Client: What surface does this antibody Fv cover on its target, the MPN domain of UPF0758 protein FN0909 from Fusobacterium nucleatum subsp. nucleatum?

Target: KISNKDILLKYLRNKIGYEEIEKFYVIYLSSSNEVIEFEENSVGTLDRSSVYPREIYKKVINLNAKSIILAHNHPSDNITPSKSDIELTNEIAKGLKNFGALLIEHIIITKNSYFSFLEEGLI

Starting design: VH: QVQLQESGPGLVKPSQTLSLTCSFSGFDPSIKYFIDGWIRQPSGKGLEWLAHILENILLFYNPSLKSRLTISKDTSKNQVSLKITSVTAADTAVYFCARGPLNTAVFDSWGQGTLVTVSS VL: DIQMTQSTSSLSASVGDRVTITCRASQSINNHLNWYQQKPGKAVKLLIYWASNLGSGVPSRFSGSGSGTDYTLTISSLQQEDFATYFCQQDLKIPYTFGQGTKLEIK

A model of the two together, with the target as the first chain:
């Protein structure tokens, strides 16, 4: 038997794990795990530093989302989160709590592997 | 040998709830996880994606209709259901269920469709 | 919403012809493009997924190509059983939208 996490990981790998450039995605969820929106949160650049927490918060409020999942791929197949990955994740998680919402997971996905911020105790 | 069979009411009166069920058979037993979904086609018009479900984990709805849609999966019966509340004549269409294996997440198997007419 | 446009609604061709059907997305869809075949009274059939991958059991005369916003379905040597309506569909962004369809008629 495969866990719900493993099913989600297989889905994410097919959606984003084979991208040749690093891309950052946000999945906005209702309290019943309805996907309200699943969007790429980087625009025409190769640099994920263009991720803007303020825009994520705006969407959470406008969509009335109760939680989000963060995901991004590493084309290099390296699953180690960068310092900026960790700092961004912590910033977003903290801000979401102020709006009554929750960051439930951040997944780094590659062709062959993954890193879960939740499993590793980073959120 | 792979079959998806839609079951629906045929005729529904305006303002009522339309309920549809899809049953699955003949699938390769080595493929265990799916996306399952519903697409409709009004007469002489194009296809409109309504909803799909990633097992019982994530639900996806067409935003223009989501206040009226409920998708659910009964794993023990191997069935996926769709409800559409407050129907109008605009909901008259052929309704298809479809399934895709998780590793592609693309609907590679479809039912033949069932016509639902909304009329007084 | 991402609009999918098939500029040709109807196309006539003869058995043995090479046929190309086009589909344009209103924004880049990064090869998240599928092609389906619909015949009256039959289940819809997946032909091509992710722009260029051949669906299971699909004859090799079908192929897909394109990138960004512009995609094509090619039938290299048209057979009598290929008359049908062909739809493109994007699955990058909700709602997952379909083109209007191209009806292929055999002369």

Consultant: It covers the target helix bearing Ile7, Lys10, Tyr11, Asn14 and Lys15, and the loop from Asn33 to Val35. The heavy chain (HC) supplies most contacts, through CDR-H2 and CDR-H3, while the light chain (LC) reaches the helix's end. Numbering is sequential along each chain, not by an antibody scheme. All structures and outcomes here are computed predictions, untested by experiment.

Client: Take HC F60R first. Is my colleague right that it binds more poorly than the start?

Consultant: Yes, binding is predicted to be weaker, so the start stays. HC Phe60 rests against target Tyr11 and Val35, bridging helix and loop. With arginine, the binder cannot be placed reliably. A charged group probably suits this largely nonpolar patch poorly.

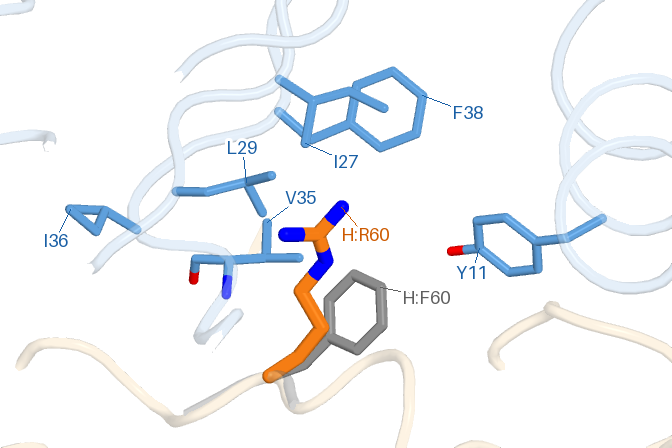
HC F60R overlaid on the earlier pose near target Tyr11, Leu29 and Val35, with the old side chain gray, the new one orange and target residues blue. Dashes in these pictures mark polar contacts in a single prediction; a bond that most other predictions lack is treated as absent in the text.

Client: Does HC A105L impair binding?

Consultant: No, predicted binding improves greatly, making this the best design so far. HC Ala105 touches only target Tyr11, whereas leucine also reaches Asn14. LC Tyr96 gains a hydrogen bond to target Lys15, though LC Trp50 loses contact with target Asn14. The longer nonpolar side chain likely fills space that alanine leaves empty.

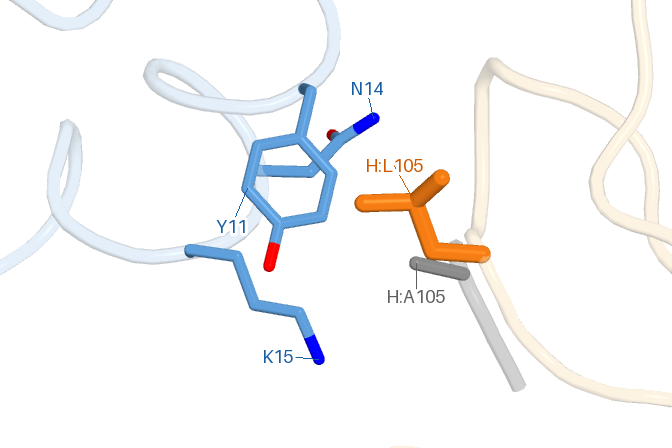
HC A105L beside target Tyr11, Asn14 and Lys15.

Client: Does LC L92H compromise binding relative to that design?

Consultant: No, the predictions roughly match, and leucine stays. Neither residue makes lasting contact with the target, which may explain the indifference.

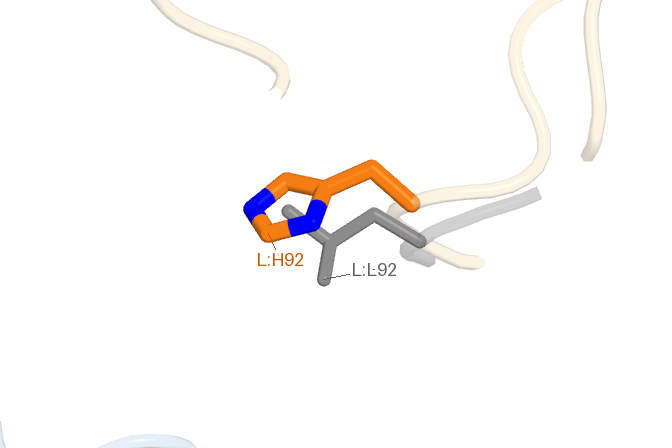
LC L92H, with no target residue near enough to draw.

Client: In which direction does HC L59E push binding?

Consultant: Sharply downward in the prediction, so it is dropped. The backbone hydrogen bonds to target Asn33 and Val35 survive, but leucine's contact with target Glu34 disappears. Placing one carboxylate near another plausibly adds repulsion.

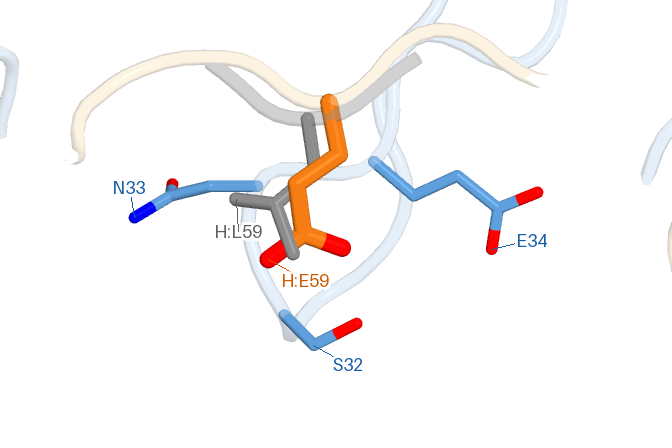
HC L59E beside target Ser32, Asn33 and Glu34.

Client: Can you tell me how binding shifts, if at all, with HC L54F?

Consultant: It is predicted to shift far downward, so leucine remains. Both side chains lie against target Ile7 and Tyr11, but the neighbours rearrange: HC Leu102 trades target Ile7 for Tyr11, and HC Leu58 picks up target Leu8 and Tyr11. The contacts alone don't explain so large a loss, though the rigid ring may crowd a snug site.

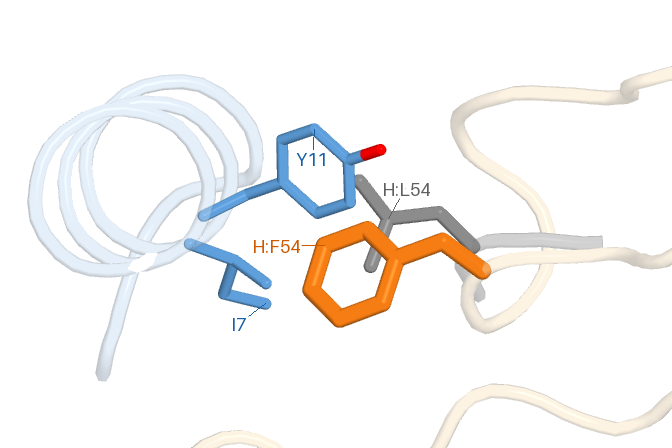
HC L54F beside target Ile7 and Tyr11.

Client: For LC I94R, my colleague expects poorer binding than the best design so far. Do you agree?

Consultant: Yes, predicted binding is much poorer, and the substitution is discarded. LC Ile94 only grazes target Val35, and the arginine variant has no trustworthy modelled arrangement. The cause is therefore uncertain, but there may be little room for a long, charged side chain.

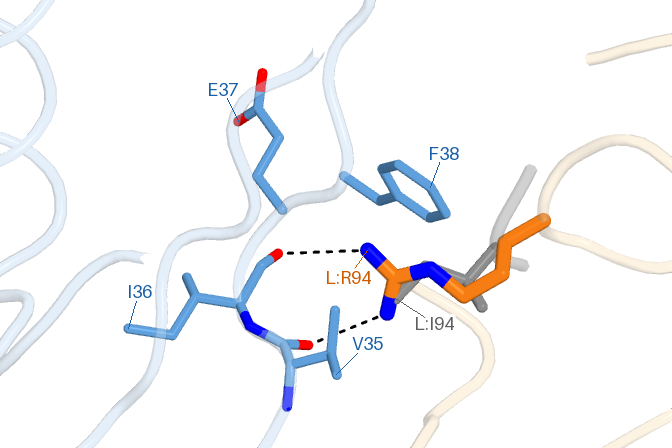
LC I94R near target Val35, Ile36, Glu37 and Phe38.

Client: Does HC L105D impair binding in the next round?

Consultant: Yes, computed binding is impaired, so leucine is kept. Aspartate gives up the packing against target Tyr11 and Asn14 for a salt bridge to Lys15, which loses its hydrogen bonds to LC Asp91 and LC Tyr96. Despite some new contacts elsewhere, the charge pair apparently cannot repay what it displaces.

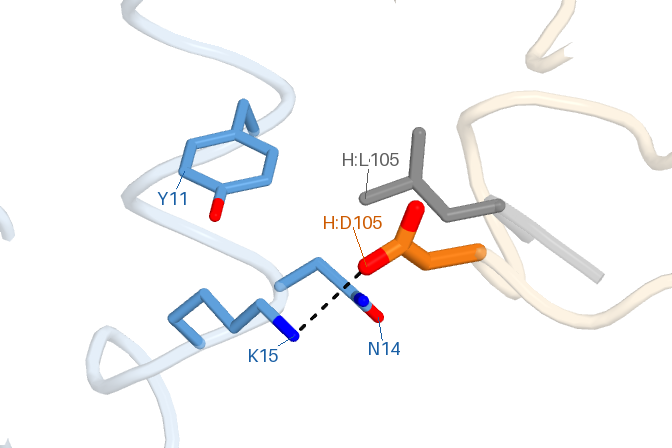
HC L105D beside target Tyr11, Asn14 and Lys15.

Client: Does HC I57N compromise binding?

Consultant: Yes, it is predicted to, and it is not carried forward. HC Ile57 sits against target Asn4 and Ile7, with a backbone hydrogen bond to Asn33. Asparagine merely brushes target Asn33, while HC Asn56 takes over the helix contacts. This suggests the site prefers a substantial nonpolar surface.

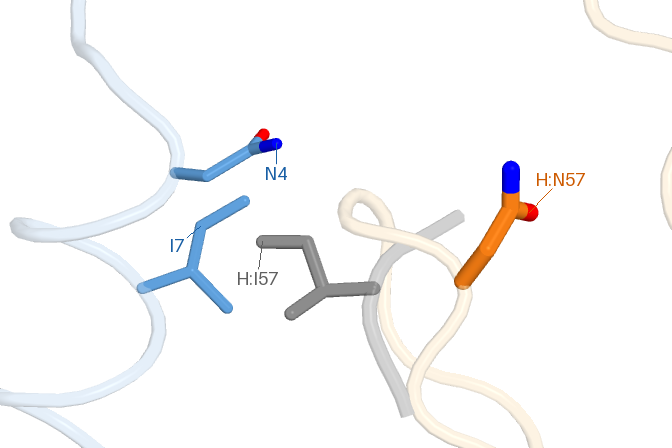
HC I57N beside target Asn4 and Ile7.

Client: Which way does HC L59P push binding?

Consultant: Steeply downward, as modelled, so leucine stays again. Proline keeps the contact with target Glu34 but loses the backbone hydrogen bonds to Asn33 and Val35. It has no amide hydrogen to donate and restricts backbone shape, which probably spoils the pairing. Taken with the glutamate result, both backbone and side chain seem to matter here.

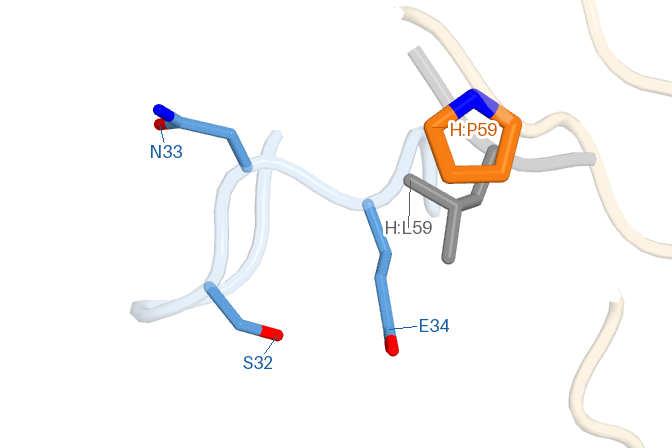
HC L59P beside target Ser32, Asn33 and Glu34.

Client: How does binding shift, if at all, with HC Y33N?

Consultant: Predicted binding shifts downward, and tyrosine is retained. HC Tyr33, in CDR-H1, spans target Ile2 and Ile7, while asparagine reaches only Ile2. A small amide is presumably a poor replacement for a broad ring over these hydrophobic side chains.

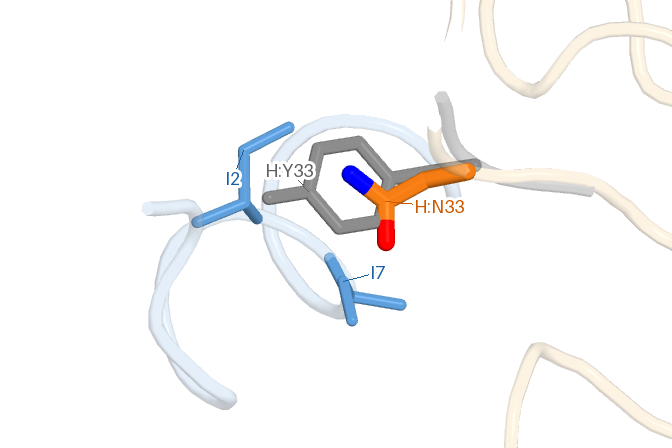
HC Y33N beside target Ile2 and Ile7.

Client: And HC Y33W? Is it true, as my colleague thinks, that it binds more poorly than the best design so far?

Consultant: No, expected binding is comparable, though tyrosine stays. Tryptophan keeps target Ile7 and exchanges Ile2 for Asp6 and Lys10, while LC Leu92 gains a backbone hydrogen bond to target Lys15. Either aromatic ring seems to cover enough surface.

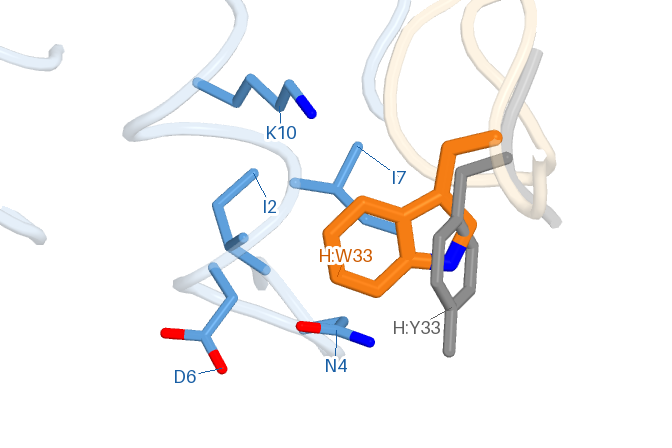
HC Y33W among target Ile2, Asp6, Ile7 and Lys10.

Client: Does HC N103D impair binding?

Consultant: No, it improves predicted binding and joins HC Leu105 in the best design so far. HC Asn103 hardly meets target Asn14, whereas aspartate forms a salt bridge with target Lys10. Elsewhere, HC Tyr33 gains a hydrogen bond to target Asn4 and cedes target Ile2 to HC Ile57. The gain likely comes from adding a complementary charge with little packing to sacrifice, unlike at HC position 105.

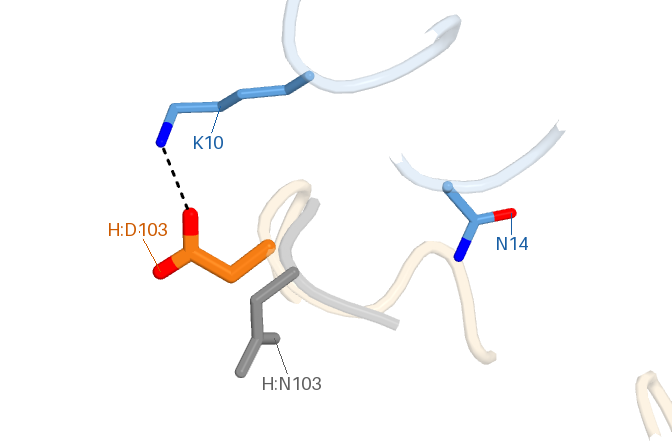
HC N103D beside target Lys10 and Asn14.

Client: Does HC D103I compromise binding relative to that design?

Consultant: Yes, severely in the prediction, so aspartate stays. Isoleucine cannot form the salt bridge to target Lys10, and no dependable arrangement of the complex emerges. Since neutral asparagine is tolerated, a branched, nonpolar side chain may itself be unsuitable here.

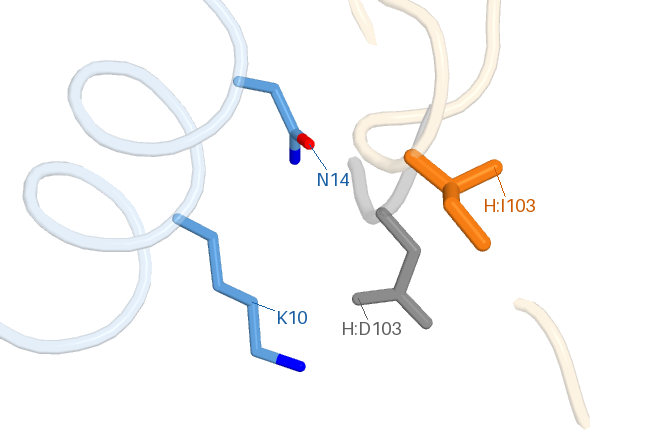
HC D103I beside target Lys10 and Asn14.

Client: In which direction does HC I57W push binding?

Consultant: Upward, by prediction, and it is kept. Like isoleucine, tryptophan contacts target Asn4 and Ile7. It gives up target Ile2 and the backbone hydrogen bond to Asn33, but now lies against Leu8 and Asn33. HC Tyr33 leaves target Asn4 and Ile7 for Ile2, which HC Glu55 also reaches. The broad ring probably fills the space between helix and loop more fully.

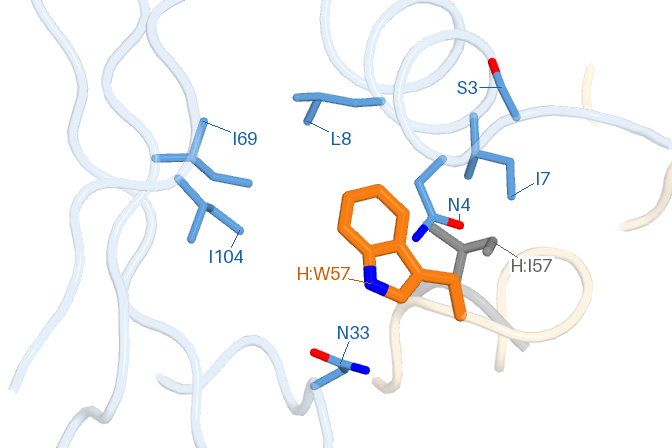
HC I57W among target Asn4, Ile7, Leu8 and Asn33.

Client: Which design ranks best across the rounds?

Consultant: The one combining HC A105L, N103D and I57W. It is predicted to bind far better than the start, with a confidently modelled interface.

Final design: VH: QVQLQESGPGLVKPSQTLSLTCSFSGFDPSIKYFIDGWIRQPSGKGLEWLAHILENWLLFYNPSLKSRLTISKDTSKNQVSLKITSVTAADTAVYFCARGPLDTLVFDSWGQGTLVTVSS VL: DIQMTQSTSSLSASVGDRVTITCRASQSINNHLNWYQQKPGKAVKLLIYWASNLGSGVPSRFSGSGSGTDYTLTISSLQQEDFATYFCQQDLKIPYTFGQGTKLEIK

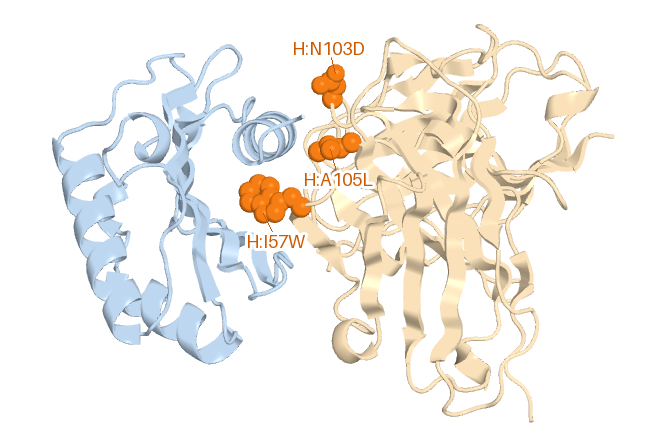
The whole final complex, with the target pale blue, the binder pale orange and side chains that differ from the start as orange spheres.

Client: So what does this target want from a binder?

Consultant: The predictions favor well-fitted nonpolar cover over target Ile2, Ile7, Leu8, Tyr11 and Val35. On the HC, that means leucine at 54 and 105, tryptophan at 57, phenylalanine at 60, and tyrosine or tryptophan at 33. They also favor HC Leu59 pairing its backbone with the target loop, HC Asp103 facing target Lys10, and intact LC hydrogen bonds to target Lys15.

They disfavor arginine at HC 60 or LC 94 and, on the HC, asparagine at 33 or 57, phenylalanine at 54, glutamate or proline at 59, isoleucine at 103 and aspartate at 105. Added bulk appears to help only where there is room, and added charge only where it finds a partner without costing good packing.